Designing a minibinder against an Arthrobacter acetyltransferase

The target is an acetyltransferase from Arthrobacter.

Target sequence: MRQDSVTMPALLLLAAGGLGREVLASLRMVNDYRIFGFLDDDEGLHGTRVDGAPVLGGIADAVNYPRCRFLACAGSGAARAQMLATLEAAGIGEDRFATYVDPRVHLPEGCTVGTGSILLAGTVLTASVSVGRHVAVMPNCTLTHDDVLEDFATLAAGVCLGGGVHVGSGAYLGMGASVRQGVRIGQGSVVGMAAAVLQDLPAGQTWAGVPARPLQPHDAELAPVMAGTDRERTEQQ

Starting binder sequence: MKASLKQAAQIIRALAYIYETNPEGVDDVDKDDFNLSGISEDAFEAMKEALKSESERSKRLLDALEDGEIDADEFLRRVGE

The two are predicted to dock like this:
Amino acid sequence: MRQDSVTMPALLLLAAGGLGREVLASLRMVNDYRIFGFLDDDEGLHGTRVDGAPVLGGIADAVNYPRCRFLACAGSGAARAQMLATLEAAGIGEDRFATYVDPRVHLPEGCTVGTGSILLAGTVLTASVSVGRHVAVMPNCTLTHDDVLEDFATLAAGVCLGGGVHVGSGAYLGMGASVRQGVRIGQGSVVGMAAAVLQDLPAGQTWAGVPARPLQPHDAELAPVMAGTDRERTEQQ
Amino acid sequence: MKASLKQAAQIIRALAYIYETNPEGVDDVDKDDFNLSGISEDAFEAMKEALKSESERSKRLLDALEDGEIDADEFLRRVGE
Repeated sequence: MRQDSVTMPALLLLAAGGLGREVLASLRMVNDYRIFGFLDDDEGLHGTRVDGAPVLGGIADAVNYPRCRFLACAGSGAARAQMLATLEAAGIGEDRFATYVDPRVHLPEGCTVGTGSILLAGTVLTASVSVGRHVAVMPNCTLTHDDVLEDFATLAAGVCLGGGVHVGSGAYLGMGASVRQGVRIGQGSVVGMAAAVLQDLPAGQTWAGVPARPLQPHDAELAPVMAGTDRERTEQQ
Repeated sequence: MKASLKQAAQIIRALAYIYETNPEGVDDVDKDDFNLSGISEDAFEAMKEALKSESERSKRLLDALEDGEIDADEFLRRVGE
């Protein structure tokens, strides 16, 4: 039966990796979108299905869907930013991106979530939390009073922030990391899985452990392993 | 190179997924959801009607379209036979 007053917008998920699959699973619980499938630059996926949804083409094929909304579902903020740049170069602006908050997440008055951001199930926001644009918050994260997540930040599952924490643009917090109240996580920095961050973390650095400490220069290649991101590019294969 | 074949295949894959997950929702998808210069309104509507059909002939024609073996004009011609 067709309803004249409601035409759900079309949606394409950008990237058919782990986050994209989790967003698809969440979306299937509601009827907010006509889900067309995925776009992904891995040509080996084109014409195949991922979790039952078709991979229709590469990211640049977004131009073929003029009424569609998009969600950038790459697990890293840098990859999400690149997807935006690709679409912008093709004339597709920020207004074409959706914002997705899992229906089981309560968004209190005074908390804000910017365009393109994804908040998955079990995430708690308490008071005056500001989530920027294209932020990815994996399941079971806790964001407490006055927390700020800048654009393209990524919080893996189970991250807990004390009050007044500032997560800089493009920062990545590994699964289960905890951040002491008032701490500033510098832009583009990486926090290892289960790390306890007790002090401000300078931009661009990787910290790991309990308490979290900077990685040695010769260990810099281990940053993806310590954050749990080293296998994201191979999840589809 | 075969942009019209690729576009038709992408369209039918999207429509098929919508039909599988919410059959009534396929009627809410129209040609303007896609940037299609080579596919007529009649061909697009025929794709939607073929998805609703359970005939083996419709299934074979949809498979050929999805695989890029026929274009939308040929699909429309054959579905009308």

All structures and binding changes here come from computation, with nothing measured in the lab.

The first variant changes the binder's Ile18 to Pro and Asn22 to Gln. Ile18, in the first helix, rests against the target's Phe36, while Asn22, in a loop, grazes the target's Met8. Predicted binding after these edits is greatly reduced, and the starting design stays. Pro18 contacts the target's Ile35 and Phe36, and Gln22 hydrogen-bonds to the backbone of its Tyr33. Proline lacks a backbone NH, so it may disturb the helix, though the edits are not tested separately.

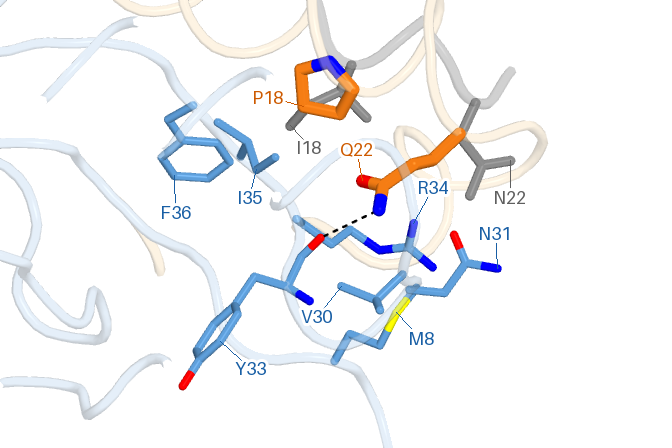
Ile18 to Pro and Asn22 to Gln near the target's Met8, Tyr33, Ile35 and Phe36, with old side chains gray, new ones orange and target residues blue. Here and below, any dashes link polar atoms that lie close in one sampled model; some don't hold up in repeat predictions, and the text doesn't count them.

Next come Tyr17 to Lys and Ala72 to Phe. Tyr17 lies against the target's Ile35, Gly52, Ala53 and Pro54; Ala72, in the fifth helix, has no lasting target contact. Relative to the starting design, the pair seems to strongly disfavor complex formation and is dropped. The variant cannot be placed reliably on the target. A flexible, charged lysine is probably a poor substitute for a ring on this nonpolar patch, although Phe72 could also upset the fold.

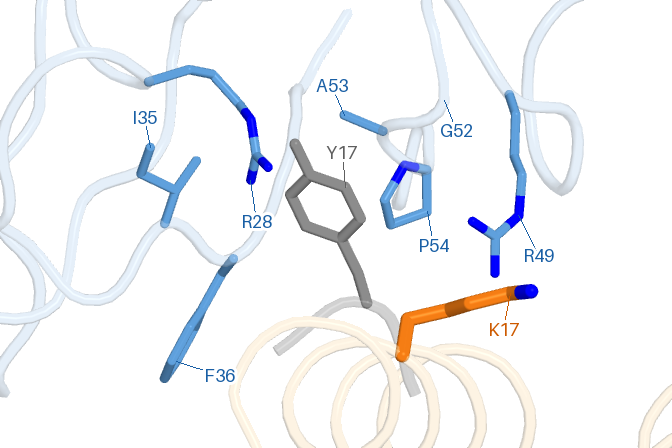
Tyr17 to Lys, laid onto the earlier pose, with the target's Ile35, Gly52, Ala53 and Pro54.

Now Arg13 goes to Ala and Phe34 to Gln. Arg13 reaches from the first helix to the target's Gly47 and Pro54, and Phe34 reaches from a loop to the target's Phe36 and Tyr65. This yields a binder predicted to grip less firmly than the starting design, which is kept. Ala13 retains only the Pro54 contact. Gln34 still meets both target rings, but an amide likely fits them less well than another ring does. Either edit could be responsible.

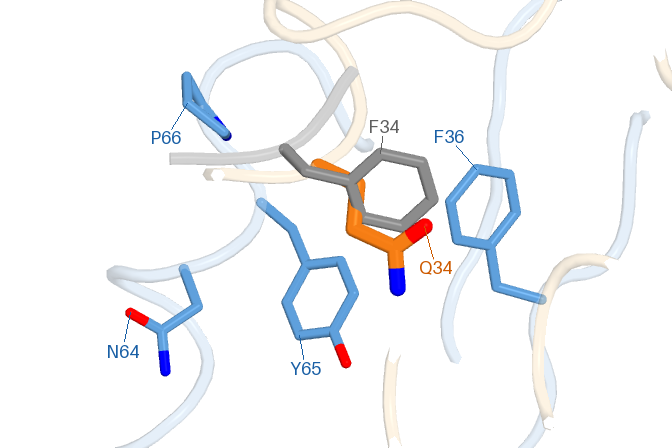
Phe34 to Gln beside the target's Phe36 and Tyr65.

The following variant takes Gln7 to Glu and Leu36 to Phe. Gln7, in the first helix, only brushes the target's Asn64, and Leu36, in a loop, holds no steady contact. Its predicted affinity is higher than the starting design's, so it becomes the best design so far. Glu7 makes no lasting contact, whereas the binder's new Phe36 lies against the target's Asn64, and its Arg13 now also reaches the target's Leu56. The added packing may help, but neither edit can be credited alone.

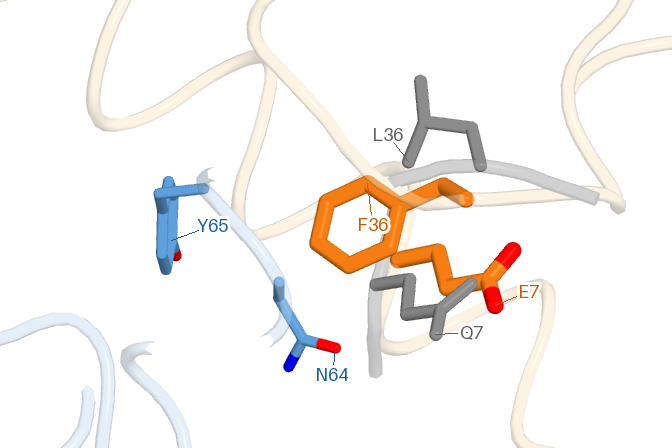
Leu36 to Phe and Gln7 to Glu near the target's Asn64 and Tyr65.

On this new background, Gln10 goes to Met and Asn35 to Ser. Gln10, in the first helix, leans on the target's Leu56 and hydrogen-bonds to its backbone. Asn35, in a loop, contacts the target's Asn64 and Pro66, with a backbone-to-backbone hydrogen bond to Asn64. Modelled binding comes out about equal to the best design so far, which stands. Met10 loses the hydrogen bond, which thus seems dispensable. Ser35 preserves the old contacts and adds a bond to the backbone of the target's Val63.

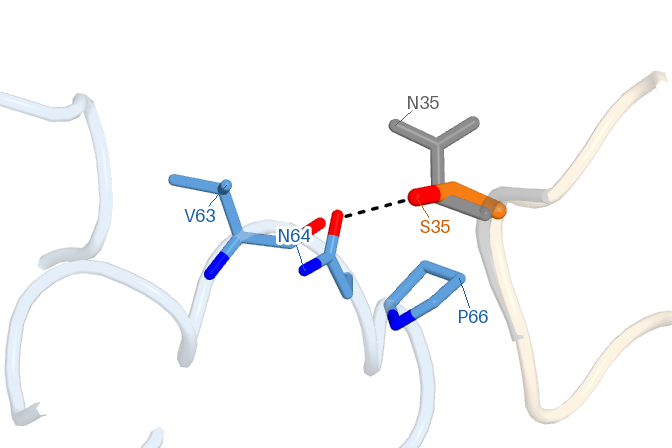
Asn35 to Ser beside the target's Val63, Asn64 and Pro66.

Another variant pairs Asn35 to Val with Phe36 to Leu, restoring the original residue at 36. Both outgoing residues touch the target's Asn64. Predicted binding is essentially unchanged, and neither edit is kept. Val35 holds the same backbone bond and packing, as expected if the main chain matters most here. Leu36 loses its contact, which casts doubt on how much the phenylalanine contributed to the earlier gain.

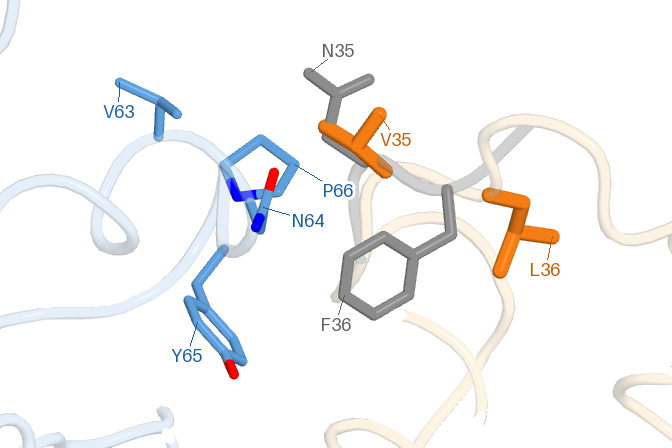
Asn35 to Val and Phe36 to Leu near the target's Asn64 and Pro66.

Consider Arg13 to Ile with Phe36 to Tyr. Arg13 spans the target's Gly47, Pro54 and Leu56, and the binder's Phe36 meets the target's Asn64. Relative to the best design so far, these edits are predicted to strongly disfavor the complex, and they are discarded. Ile13 no longer reaches Gly47, Tyr36 has no steady partner, and the binder's Tyr17 loses touch with the target's Gly52. A beta-branched residue may sit awkwardly at 13, but the contacts do not explain so large a drop.

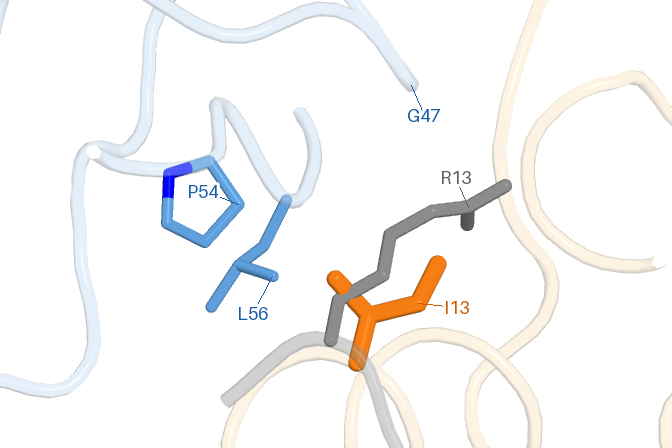
Arg13 to Ile with the target's Gly47, Pro54 and Leu56.

The next edits are Phe34 to Asp and Asn35 to Ser. Phe34 packs with the target's Phe36 and Tyr65, and Asn35 with its Asn64 and Pro66. The resulting binder is expected to grip far less firmly than the best design so far and is set aside. No dependable bound arrangement emerges. Since Ser35 was tolerated earlier, suspicion falls on Asp34, which would put a charge, costly to strip of water, against two aromatic rings.

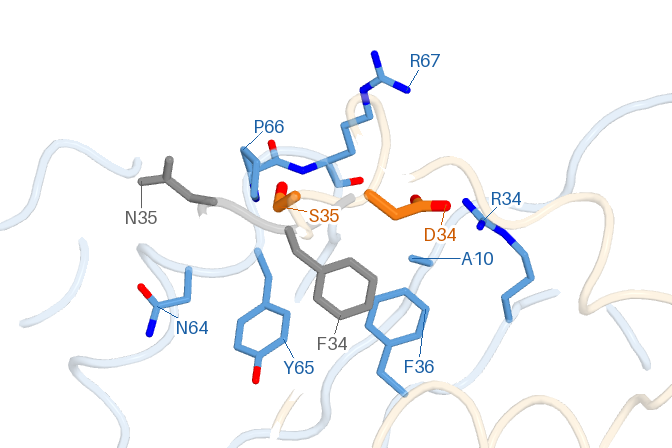
Phe34 to Asp and Asn35 to Ser, laid onto the earlier pose, with the target's Phe36, Asn64, Tyr65 and Pro66.

Back in the first helix, Tyr17 goes to His and Ile18 to Arg. Tyr17 covers its nonpolar patch and, in the current design, hydrogen-bonds to the target's Arg28; Ile18 contacts the target's Phe36. Seemingly, this variant's predicted affinity is much lower than that of the best design so far, so it is dropped. The binder shifts position, and His17 finds no stable contact. Arg18 bonds to the backbone of the target's Leu27 and Arg28 but sits near the latter's positive charge. Lost packing and repulsion may both contribute.

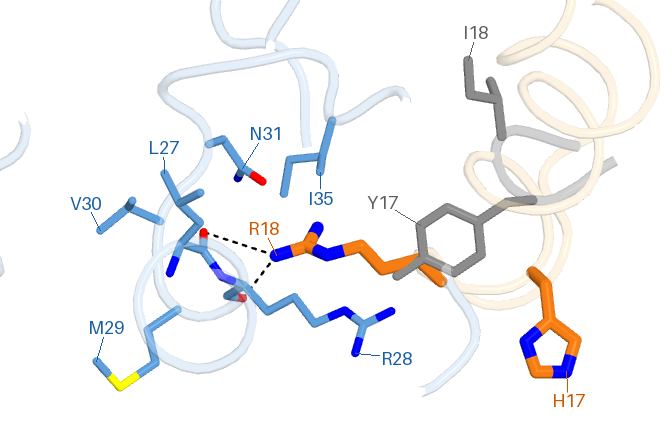
Ile18 to Arg and Tyr17 to His, with the old binder laid onto the new pose, near the target's Leu27, Arg28 and Ile35.

Then Tyr17 goes to Asp, alongside Glu24 to Phe. Tyr17 has the contacts just described, while Glu24, in the second helix, skims the target's Arg2. Computed binding comes out much weaker than for the best design so far, which stays. Asp17 forms a salt bridge with the target's Arg28, but of the patch it keeps only Pro54, and Phe24 has no lasting contact. The binder's Glu20 also loses its salt bridge to the target's Arg49. An ion pair apparently cannot replace the ring's broad coverage.

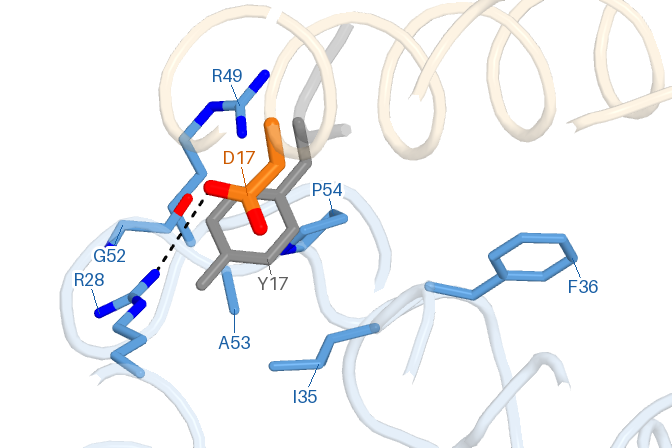
Tyr17 to Asp with the target's Arg28, Ile35, Gly52, Ala53 and Pro54.

Two loop edits follow, Val29 to Ser and Asp33 to Arg. Both old residues touch the target's Phe36, and Asp33 forms a salt bridge with the target's Arg34. Predicted binding after these edits is sharply reduced, and neither is retained. Ser29 loses contact. Arg33 lies against the target's Ala10, Phe36 and Arg67 and bonds to its Met8 backbone, but brings positive charge close to its Arg34. Repulsion is a plausible cause, though the first helix also loses some packing.

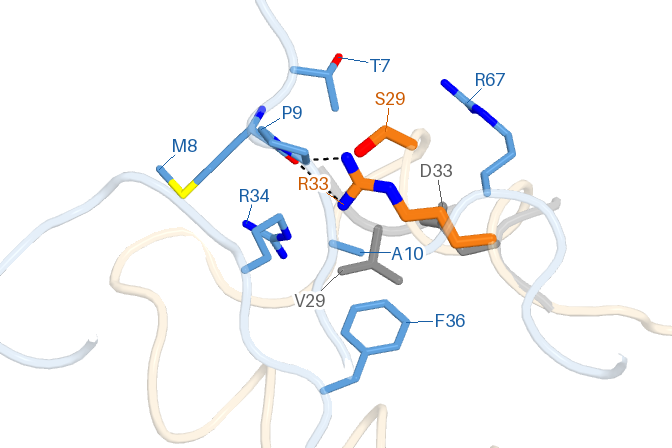
Asp33 to Arg and Val29 to Ser near the target's Met8, Ala10, Arg34, Phe36 and Arg67.

Take next Gln10 to Tyr and Gly25 to Asp. Gln10 packs and hydrogen-bonds at the target's Leu56, and Gly25, in the second helix, hardly meets the target's Arg34. The pair seems to leave predicted complex formation unaffected, so the best design so far remains. Tyr10 keeps the packing without the hydrogen bond. Asp25 contacts that arginine but forms no salt bridge, which may be why it offers no evident gain.

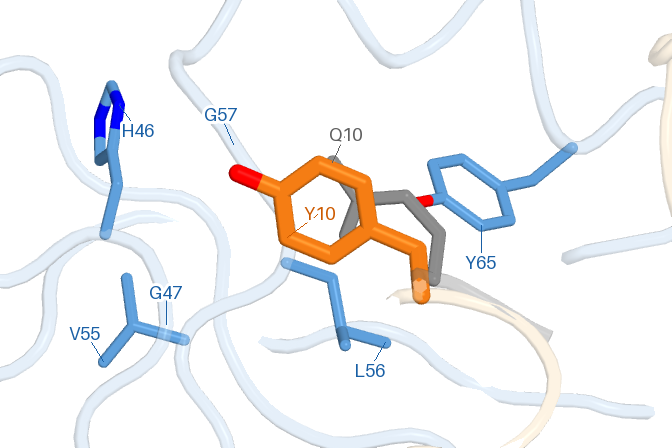
Gln10 to Tyr beside the target's Leu56, Gly57 and Tyr65.

Now Ala14 goes to Val and Thr21 to Glu, both in the first helix. Ala14 touches the target's Phe36, and Thr21 has no steady partner. This yields a binder predicted to grip more firmly than the best design so far, and both edits are carried forward. Val14 contacts the target's Leu56 as well as its Phe36, while Glu21 forms a salt bridge with its Arg28. Fuller nonpolar packing and a complementary charge could each help, and their shares are unknown.

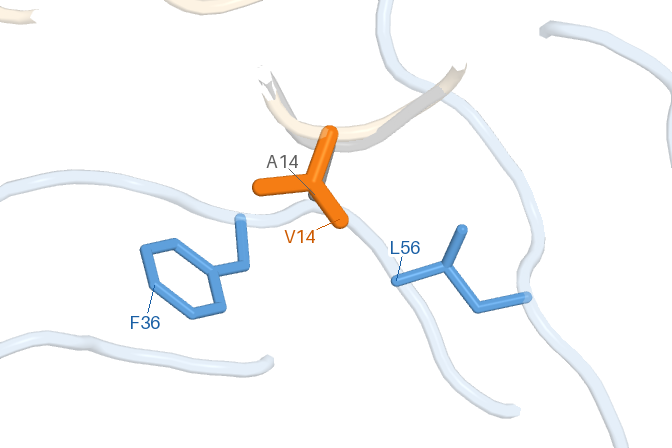
Ala14 to Val with the target's Phe36 and Leu56.

From there, Gln10 goes to Lys and Asp32 to Glu. Gln10 still engages the target's Leu56, and Asp32, in a loop, has a salt bridge to the target's Arg67. The variant's modelled affinity is about the same as that of the best design so far, and it is not adopted. Both new side chains only graze the target. The salt bridge may be expendable because the binder's Asp30 also pairs with that arginine.

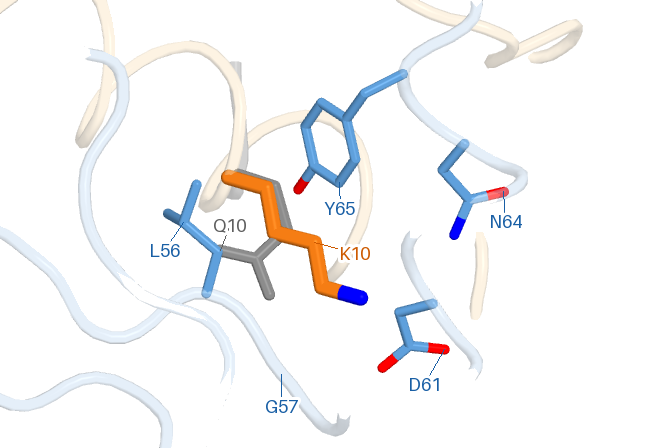
Gln10 to Lys near the target's Leu56, Asp61, Asn64 and Tyr65.

Another loop variant has Asp33 to His and Asn35 to Gln. Asp33 contacts the target's Arg34 and Phe36, and Asn35 its Asn64 and Pro66. Predicted binding comes out level with the best design so far, which is kept. Gln35 preserves the old contacts. His33 rests on the target's Phe36 and Arg67, and the salt bridge to its Arg34 passes to the binder's Asp28. Position 33 thus seems able to do without its negative charge.

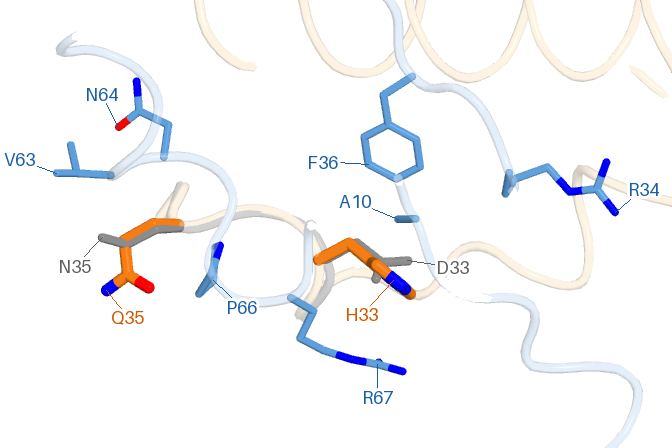
Asp33 to His and Asn35 to Gln near the target's Arg34, Phe36, Asn64, Pro66 and Arg67.

Next, Arg13 to Gln accompanies Asp32 to Glu. Arg13 lies across the target's Gly47, Pro54 and Leu56, and Asp32 pairs with its Arg67. Computed binding is about unchanged, and the edits are left behind. Glu32 touches that arginine without a salt bridge. Gln13 keeps Pro54 and Leu56, just as isoleucine did, so contacts alone do not separate those outcomes. A long, flexible side chain may matter more here than charge.

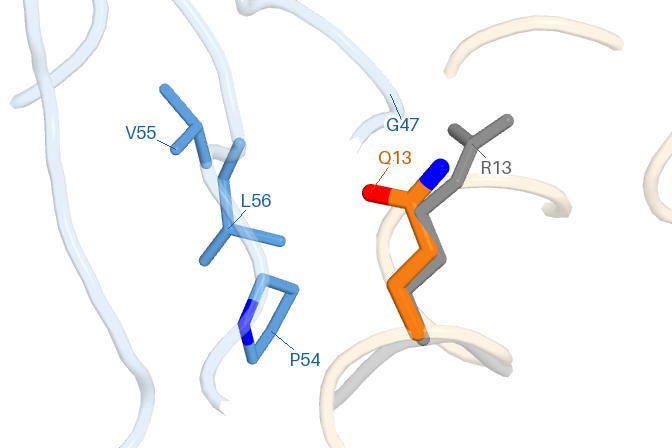
Arg13 to Gln with the target's Gly47, Pro54 and Leu56.

Consider also Gln10 to Pro and Asn35 to Leu. Gln10 meets the target's Leu56, and Asn35 its Asn64 and Pro66. Relative to the best design so far, the pair is predicted to leave complex formation much as it was, and is not kept. Pro10 makes only glancing contact, while Leu35 maintains the backbone bond and packing. Both positions again look permissive, though tolerance of a proline within a helix deserves caution.

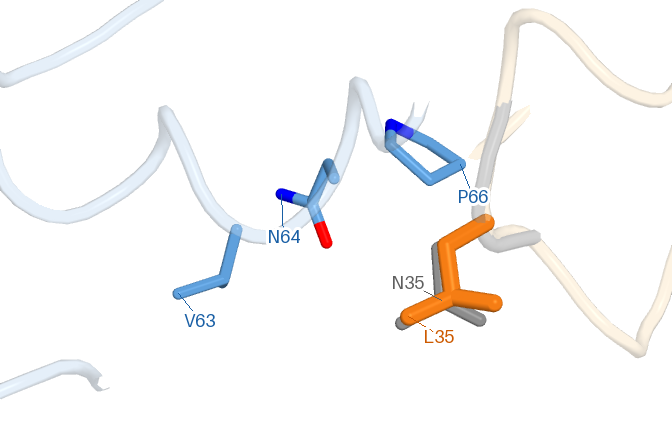
Asn35 to Leu beside the target's Val63, Asn64 and Pro66.

The best design overall carries Gln7 to Glu, Ala14 to Val, Thr21 to Glu and Leu36 to Phe. It is predicted to bind better than the starting design, with a confidently modelled interface.

Final binder sequence: MKASLKEAAQIIRVLAYIYEENPEGVDDVDKDDFNFSGISEDAFEAMKEALKSESERSKRLLDALEDGEIDADEFLRRVGE

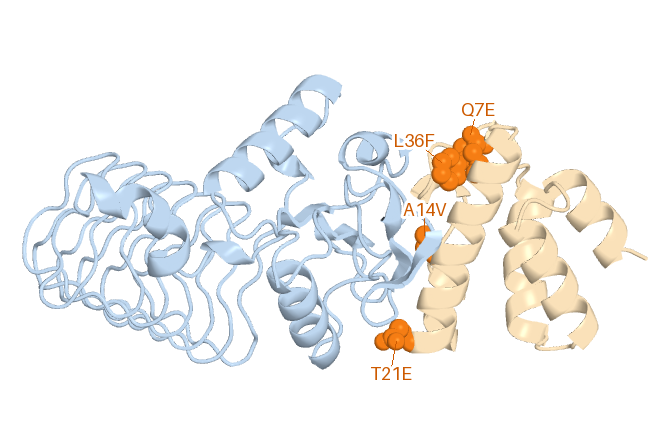
The final complex, with the target pale blue, the binder pale orange and side chains that differ from the start as orange spheres.

For this target, the predictions favor a nonpolar center, though paired edits make each assignment an inference. The binder's Tyr17 covers the target's Ile35, Gly52, Ala53 and Pro54, and its Phe34 meets the target's Phe36 and Tyr65. Every variant replacing either ring with a polar or charged residue fares worse. The binder's Val14 and Ile18 add aliphatic packing around the target's Phe36, and position 13 seems to suit arginine or glutamine better than alanine or isoleucine.

Around that center, the predictions favor acidic binder residues facing target arginines: Glu20 with Arg49, Glu21 with Arg28, Asp33 with Arg34, and Asp30 and Asp32 with Arg67, although those at 32 and 33 appear replaceable. The binder's position 35 bonds through its backbone and, like position 10, accepts varied side chains. The changes to avoid are loss of the rings at 17 and 34, proline at 18, and arginine at 18 or 33, where it meets the target's own positive charges.